Designing a minibinder for a Chloroflexota transglutaminase family protein

The target is a transglutaminase family protein from Chloroflexota bacteria, and the sequence used here may be a single domain of it.

Target sequence: MDEDMQYLKAASAVDSDAEAVRSAARRIPAGAEDLREKAKALFYFVRDEIRYNPYSSLYPLTASGTLRRGYGFCVQKAVLLAALARAVGIPARLGFADIRNHRLDPVWKRIFKGDVIVFHGFAELFLDGRWVKATPAFDLRMCRENGFLTVEFDGVHHAMFHPRDERGRPHIEYLRDHGRFADVPIEAMLGAVTAAYGPEFLECWETGVWDRYLQDSSDAEEG

The site is mostly helical. It includes a stretch from target E200 toward the acidic C-terminal tail, a helical patch from V107 to I111, and a loop bearing Y55. The binder has 63 residues, with four strands followed by a helix.

Starting binder: MKIVLKQKIGEFLIMVVRLDSGKYMIFLLKNIGGEYKLQEVITVEERDLDRALSETQDIARNA

Predicted structure:
């Protein structure tokens, strides 16, 4: 009971009490009659209306920030789903795991110094007396462009990344589970990221150089 | 961090940043479908910057 209450309260990143988040949480599942149908509507909104962007800067990490921007990486999208769920009275928490991505592009393998993504973030929603995993990271367009299987969420079965893609090639392998949290464990996450990818990656990620600067060529010299 | 170069060559964008450590990173991106997608990232010491940048520019010019 008391543990479940922490998963209903607003937190720093999971800012479920922000007006934009509360407004979206009322609007998105309008017409749904039970919590499971509300959860499904929220999941597909976050999966498909919030674009997955591997270039997303670390900040803002808040759900309201991700909602405003319309894109994010796995942790930001999980935070948003958790915040929307809490706003409609569904207990929600964040899960983190290391995963191996067998389909990781070569340039990203060099940046990550391998094919392991540390601290991949997902949500868990408390529905019908149990915690159900919800992984809203990869949107439909990204999956179609890359031949990935979409993650489906029915509010009953765990919604996780698939071990194989559409052609049967290896895709996501879950490695280390880091547990469940009411909010983003920022110190542990940044420590793991720095140890795995190095301080150069962290500097780029925190400053946002990968985000708007790399996608904006308006001030580039011709050459 | 400081951006020290941003250069378009054809469909490519090259960006060079100086890190707080004094090292440099060179990013090579290609415009694919109206979006720049990262093709290469190189981290070098200052003494290697001119050579690494020239090699990256050659890749962009030869594509």
């Amino acid at each position: 009971m008391d543990e479940d209450m922490q998963y209903l309260k607003a937190a720093s990143a999971v800012d479920s009490d922000a007006e934009a988040v509360r407004s979206a949480a009322r609007r998105i599942p309008a017409g749904a009659e039970d919590l499971r149908e509300k959860a499904k509507a929220l999941f597909y909104f976050v999966r498909d209306e919030i674009r997955y962007n591997p270039y997303s800067s670390l900040y803002p990490l808040t759900a309201s920030g991700t909602l405003r921007r319309g894109y994010g990486f796995c942790v930001q999208k999980a935070v948003l789903l958790a915040a929307l769920a809490r706003a409609v009275g569904i207990p929600a928490r964040l899960g983190f795991a290391d995963i191996r991505n067998h389909r990781l592009d070569p340039v990203w393998k060099r940046i990550f110094k391998g094919d392991v993504i540390v601290f991949h973030g997902f949500a868990e929603l408390f529905l019908d007396g149990r915690w159900v995993k919800a992984t809203p990271a990869f949107d439909l367009r990204m999956c179609r462009e890359n031949g990935f299987l979409t993650v489906e969420f029915d509010g009953v079965h765990h919604a996780m990344f698939h071990p194989r893609d559409e052609r049967g090639r290896p895709h996501i392998e879950y490695l280390r589970d880091h547990g469940r949290f009411a909010d983003v464990p920022i110190e542990a996450m940044l420590g793991a990221v720095t140890a795995a990818y190095g301080p150069e990656f962290l500097e780029c990620w925190e400053t946002g150089v990968w985000d708007r600067y790399l996608q904006d060529s308006s001030d580039a010299e011709e050459g | 961090m400081k951006i020290v170069l941003k250069q378009k060559i054809g469909e490519f964008l090259i960006m060079v940043v100086r890190l707080d450590s004094g090292k440099y990173m060179i990013f090579l991106l290609k415009n694919i479908g109206g979006e720049y997608k990262l093709q290469e990232v190189i981290t070098v010491e200052e003494r290697d910057l001119d050579r690494a940048l020239s090699e990256t520019q050659d890749i962009a010019r030869n594509a």

All structures here are models, and every effect on binding is predicted from them rather than measured. Each design makes one or more replacements in the parent, the best binder so far.

1. Replacing binder F27→Y reduces predicted binding. On the third strand, F27 rests against target W210. Tyrosine keeps that contact, adds a hydrogen bond to it and reaches target V209 and L214, but binder M1 and M25 both lose target C204. Those losses may outweigh the gains in this setting.

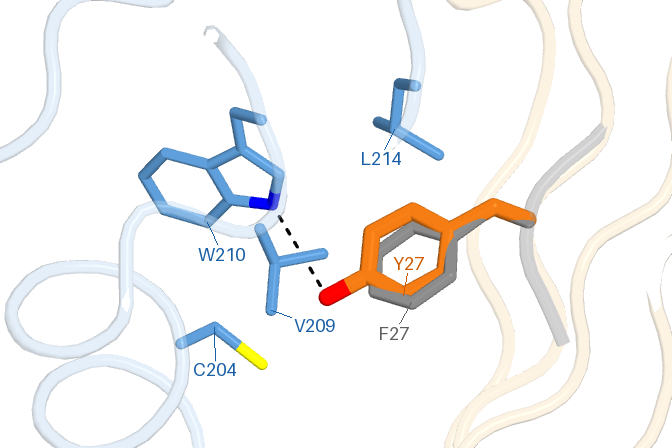
Binder F27→Y beside target V209, W210 and L214, with the old side chain gray, the new one orange and target residues blue. Each close-up shows one of several predicted models, with close polar atoms joined by dashes; the description keeps to bonds found in a majority of the models.

2. With K8→R, predicted binding is essentially unchanged. Binder K8, on the first strand, lies along target S217, A220 and E222, and its backbone pairs with E221 and G223. Arginine preserves the pairing, hydrogen-bonds to the S217 backbone and forms a salt bridge with E222. Either long, positive side chain seems to suit the acidic tail, and the starting binder remains the parent.

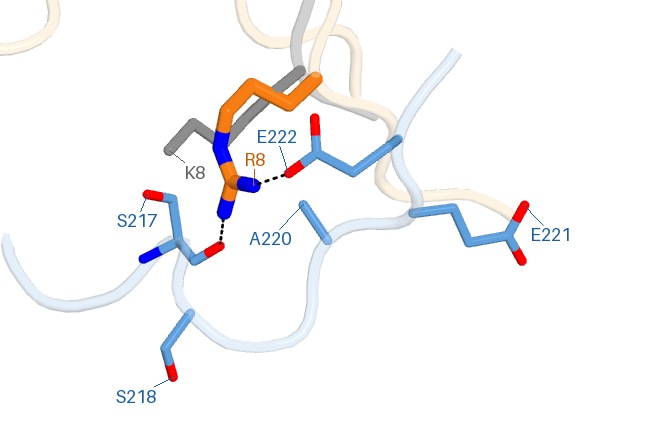
Binder K8→R with target S217, A220, E221 and E222.

3. L19→I makes a far poorer predicted binder. At the end of the second strand, both leucine and isoleucine lie against target E200 and E203, and binder F27 even gains a contact with target V209. Isoleucine branches closer to the backbone, but the contacts do not explain so large a drop.

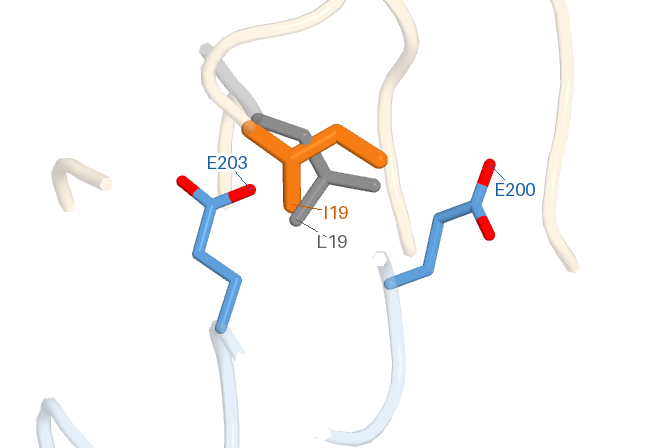
Binder L19→I next to target E200 and E203.

4. Q7→R, K8→T, K23→N and E40→D together weaken predicted binding. Binder T8 and R7 have no lasting hold on the target, and K6 loses its salt bridge to target D219 and its backbone pairing with E221. N23 trades a salt bridge with target E200 for a hydrogen bond, while D40 keeps the bridge to R110. A looser grip on the tail is a plausible cause, though no single replacement can be blamed.

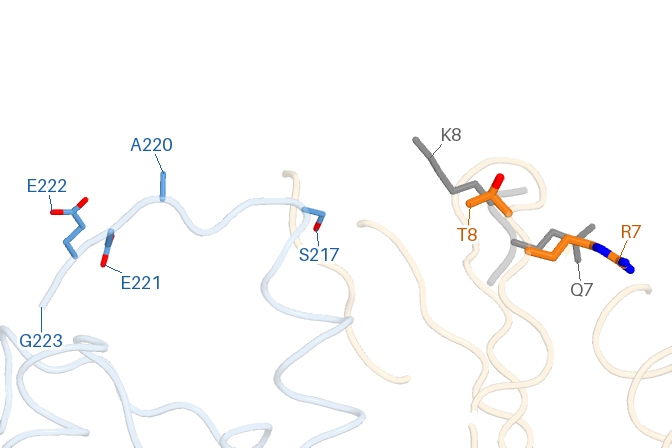
Binder K8→T and Q7→R with target S217 and A220 through G223.

5. After F27→P, the binder is less likely to bind, by the model. Proline still meets target W210, and binder M25 and L38 now touch it too. However, proline offers less surface than phenylalanine and lacks the backbone NH used in strand pairing, so the cost may lie partly in the binder's own sheet.

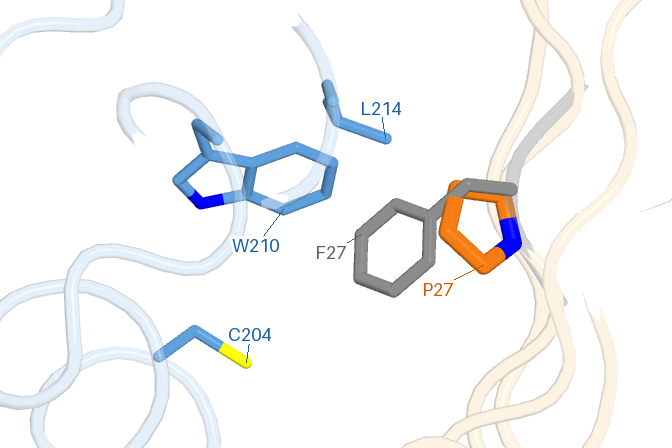
Binder F27→P with target C204, W210 and L214.

6. Combining M1→K, L19→Y, Y36→N and R61→N sharply reduces predicted binding. The model cannot place this binder reliably, so its new contacts are unknown. In the parent, M1 nestles against target E203, C204, T207 and V209, and L19 sits nearby, while Y36 and R61 only graze the target. Putting a charge and a bulky ring at that partly nonpolar patch may be disruptive.

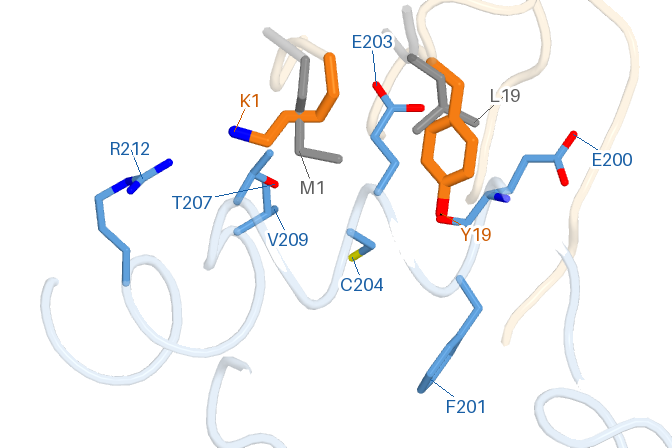
Binder M1→K and L19→Y near target E200, E203, C204, T207 and V209.

7. Predicted binding is weaker with K6→H. Binder K6 forms a salt bridge with target D219, a hydrogen bond to the D216 backbone and a backbone pairing with E221. Histidine gives these up and simply leans on target Y213 and A220. Shorter and mostly uncharged, it is probably a poorer match for the acidic tail.

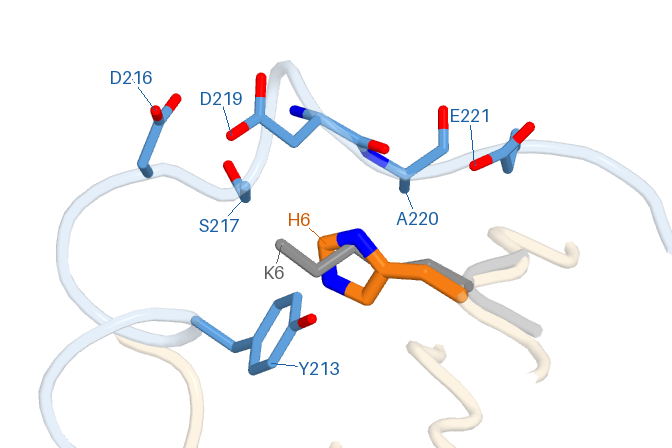
Binder K6→H with target Y213, D216, D219, A220 and E221.

8. L29→N, E35→Q, L38→K and E40→G yield a much poorer predicted binder. No dependable binding arrangement emerges. In the parent, L29 and E35 make no consistent target contact, but fourth-strand L38 sits against target Y55 and V107, and E40 pairs with R110. Placing a charge on a nonpolar patch while removing a salt bridge could account for the result, though the effects cannot be separated.

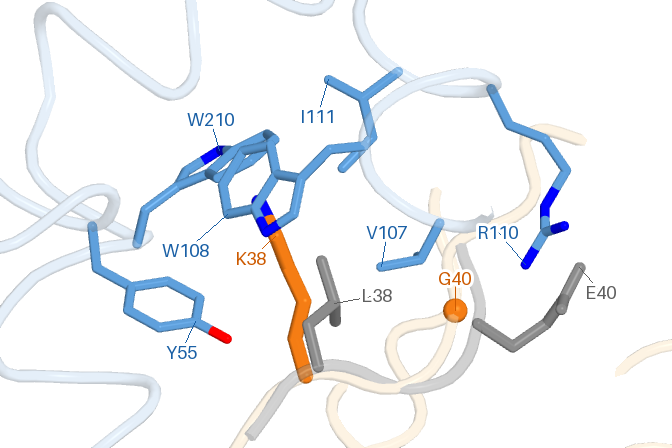
Binder L38→K and E40→G, overlaid on the parent's pose, near target Y55, V107, R110 and I111.

9. The set K8→P, L13→M, L19→F and V41→L lowers predicted binding. Binder F19 adds a contact with target C204, and L41 stays on I111. But P8 and M13 are out of regular contact, and K6 lets go of target D216, D219 and A220. Proline cannot donate a backbone hydrogen bond, which may help explain why the first strand loosens from the tail.

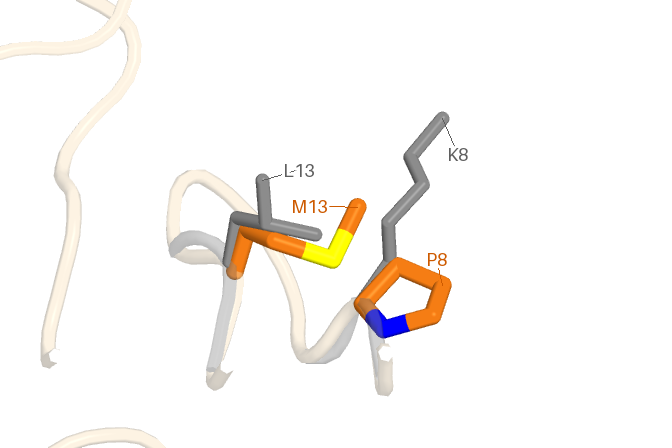
Binder K8→P and L13→M, with the parent overlaid on the new pose and no target residue close enough to draw.

10. With I3→F, M15→R, F27→V and E35→T, predicted binding is reduced. The binder shifts on the target. Its residue 15 leaves target Y213 for Q215 and a salt bridge with D219, V27 still touches W210, and F3 and T35 make only glancing contacts. Binder K6 also loses its backbone pairing with target E221. The new salt bridge apparently does not make up for the other changes.

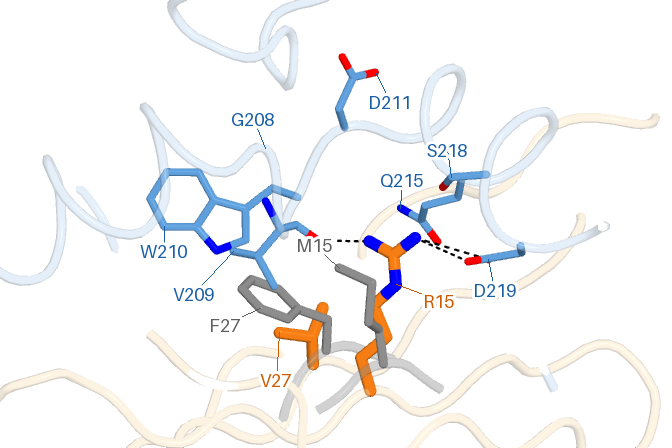
Binder M15→R and F27→V with target V209, W210, Q215 and D219.

11. L29→F improves predicted binding. On the third strand, leucine had no stable contact with the target. Phenylalanine reaches both target Y55 and L214, and binder Y36 also settles against L214. The larger ring probably fills nonpolar space between the loop and the helix. This design becomes the parent.

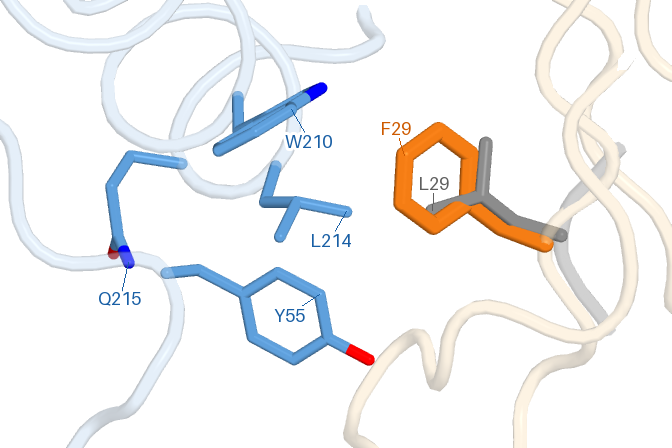
Binder L29→F with target Y55, W210 and L214.

12. Q7→E, I14→M, L19→H and F27→Y together give stronger predicted binding. Binder E7 and M14 each make a backbone hydrogen bond with target Y213, and L13 now lies against Y213 and S217. H19 keeps leucine's contacts and adds a hydrogen bond to target E203, while Y27 touches C204 and W210. Some contacts go, including the hydrogen bonds from binder M1 to target E203 and from K6 to D216. F27→Y was unfavorable alone in design 1, so either its effect depends on its neighbors or the other replacements offset it. All four carry forward in the new parent.

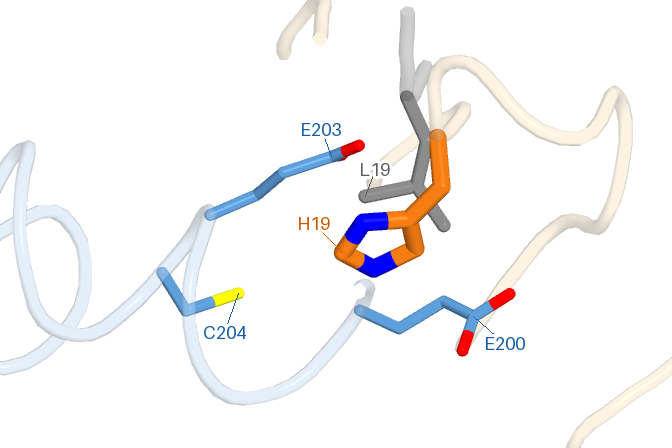
Binder L19→H with target E200, E203 and C204.

13. Predicted binding falls steeply with K8→Q, Y27→W, E35→W and L38→Y. The model finds no convincing placement for this design. In the current parent, K8 forms a salt bridge with target E221, and E35 with R51 and R141, and neutral side chains cannot keep these. Larger rings may also crowd target W210 at binder position 27, or the Y55, V107, W108 and I111 patch at position 38.

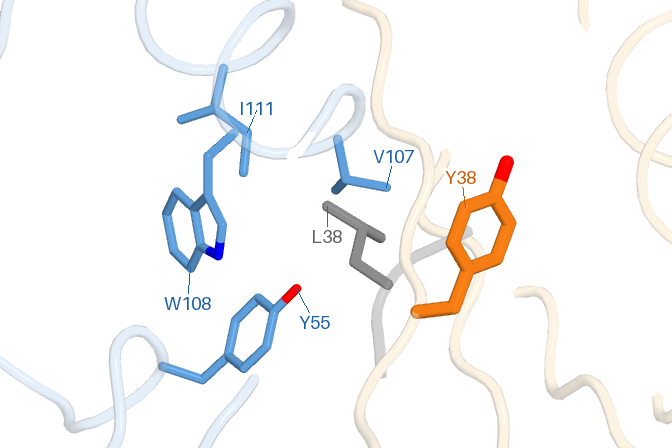
Binder L38→Y with target Y55, V107, W108 and I111.

14. R47→E leaves the binder far less likely to bind, by the model. This position is in the binder's helix, and neither side chain keeps contact with the target, so the contacts offer no explanation. Reversing the charge might affect the binder's fold or its long-range attraction to an acidic site.

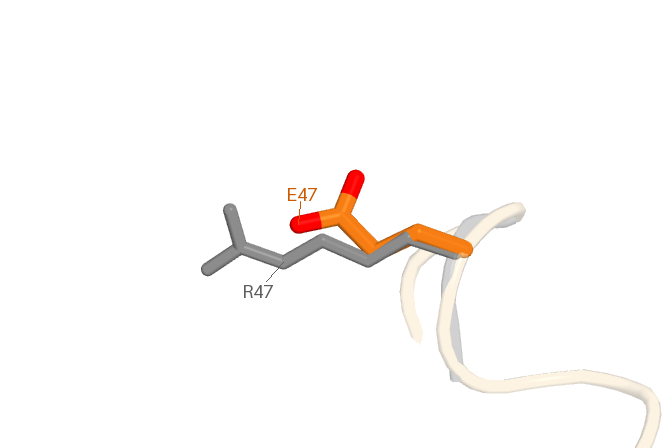
Binder R47→E, with the parent overlaid on the new pose and no target residue close enough to draw.

15. M15→Y greatly weakens predicted binding. On the second strand, methionine fits against target V209 and Y213, whereas tyrosine only brushes V209 and Q215. Binder E7, L13 and M14 all lose their contacts with Y213 as well. The rigid ring seems unable to take methionine's place and disturbs the whole arrangement around Y213.

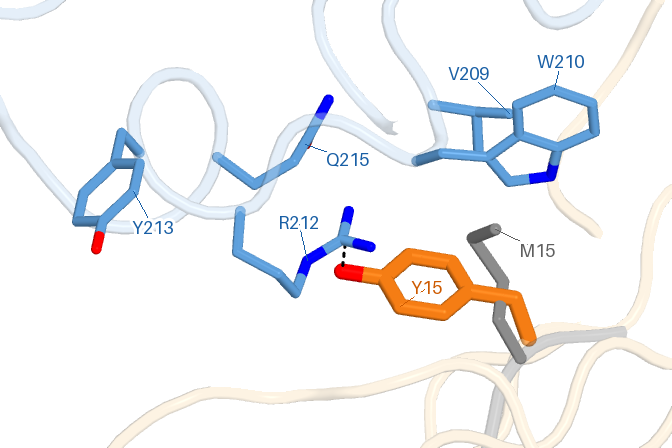
Binder M15→Y with target V209, Y213 and Q215.

The best binder overall is design 12, which carries Q7→E, I14→M, L19→H, F27→Y and L29→F. Its predicted binding is much stronger than that of the starting binder, and its interface is modelled with confidence.

Final binder: MKIVLKEKIGEFLMMVVRHDSGKYMIYLFKNIGGEYKLQEVITVEERDLDRALSETQDIARNA

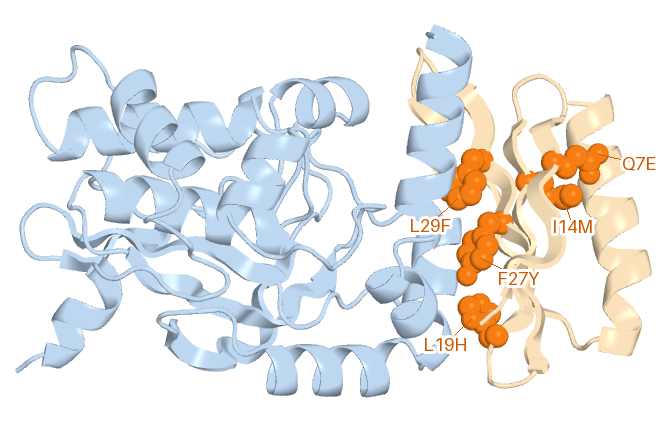
The final complex, with the target pale blue, the binder pale orange and the side chains that differ from the start as orange spheres.

For this target, the predictions favor a nonpolar center with charged partners around it. The clearest gain is phenylalanine at binder position 29, spanning target Y55 and L214. Around it, the preferred design has methionine at 15 against V209 and Y213, an aromatic ring at 27 against W210, and leucine at 38 on the Y55 and V107 patch. Binder M1 covers target C204 and T207, and the backbone at 7 and 14 hydrogen-bonds with Y213.

At the edges, the models favor lysine at binder position 6, a long positive side chain at 8, and acidic residues at 35 and 40 facing target R51, R141 and R110. Histidine at 19 suits E203, although it is tested only in combination.

The predictions argue against histidine at 6, tyrosine at 15, isoleucine at 19, proline at 27 and glutamate at 47. Changes that loosen the first strand from the tail or replace L38 also fare poorly, on the weaker evidence of combined replacements.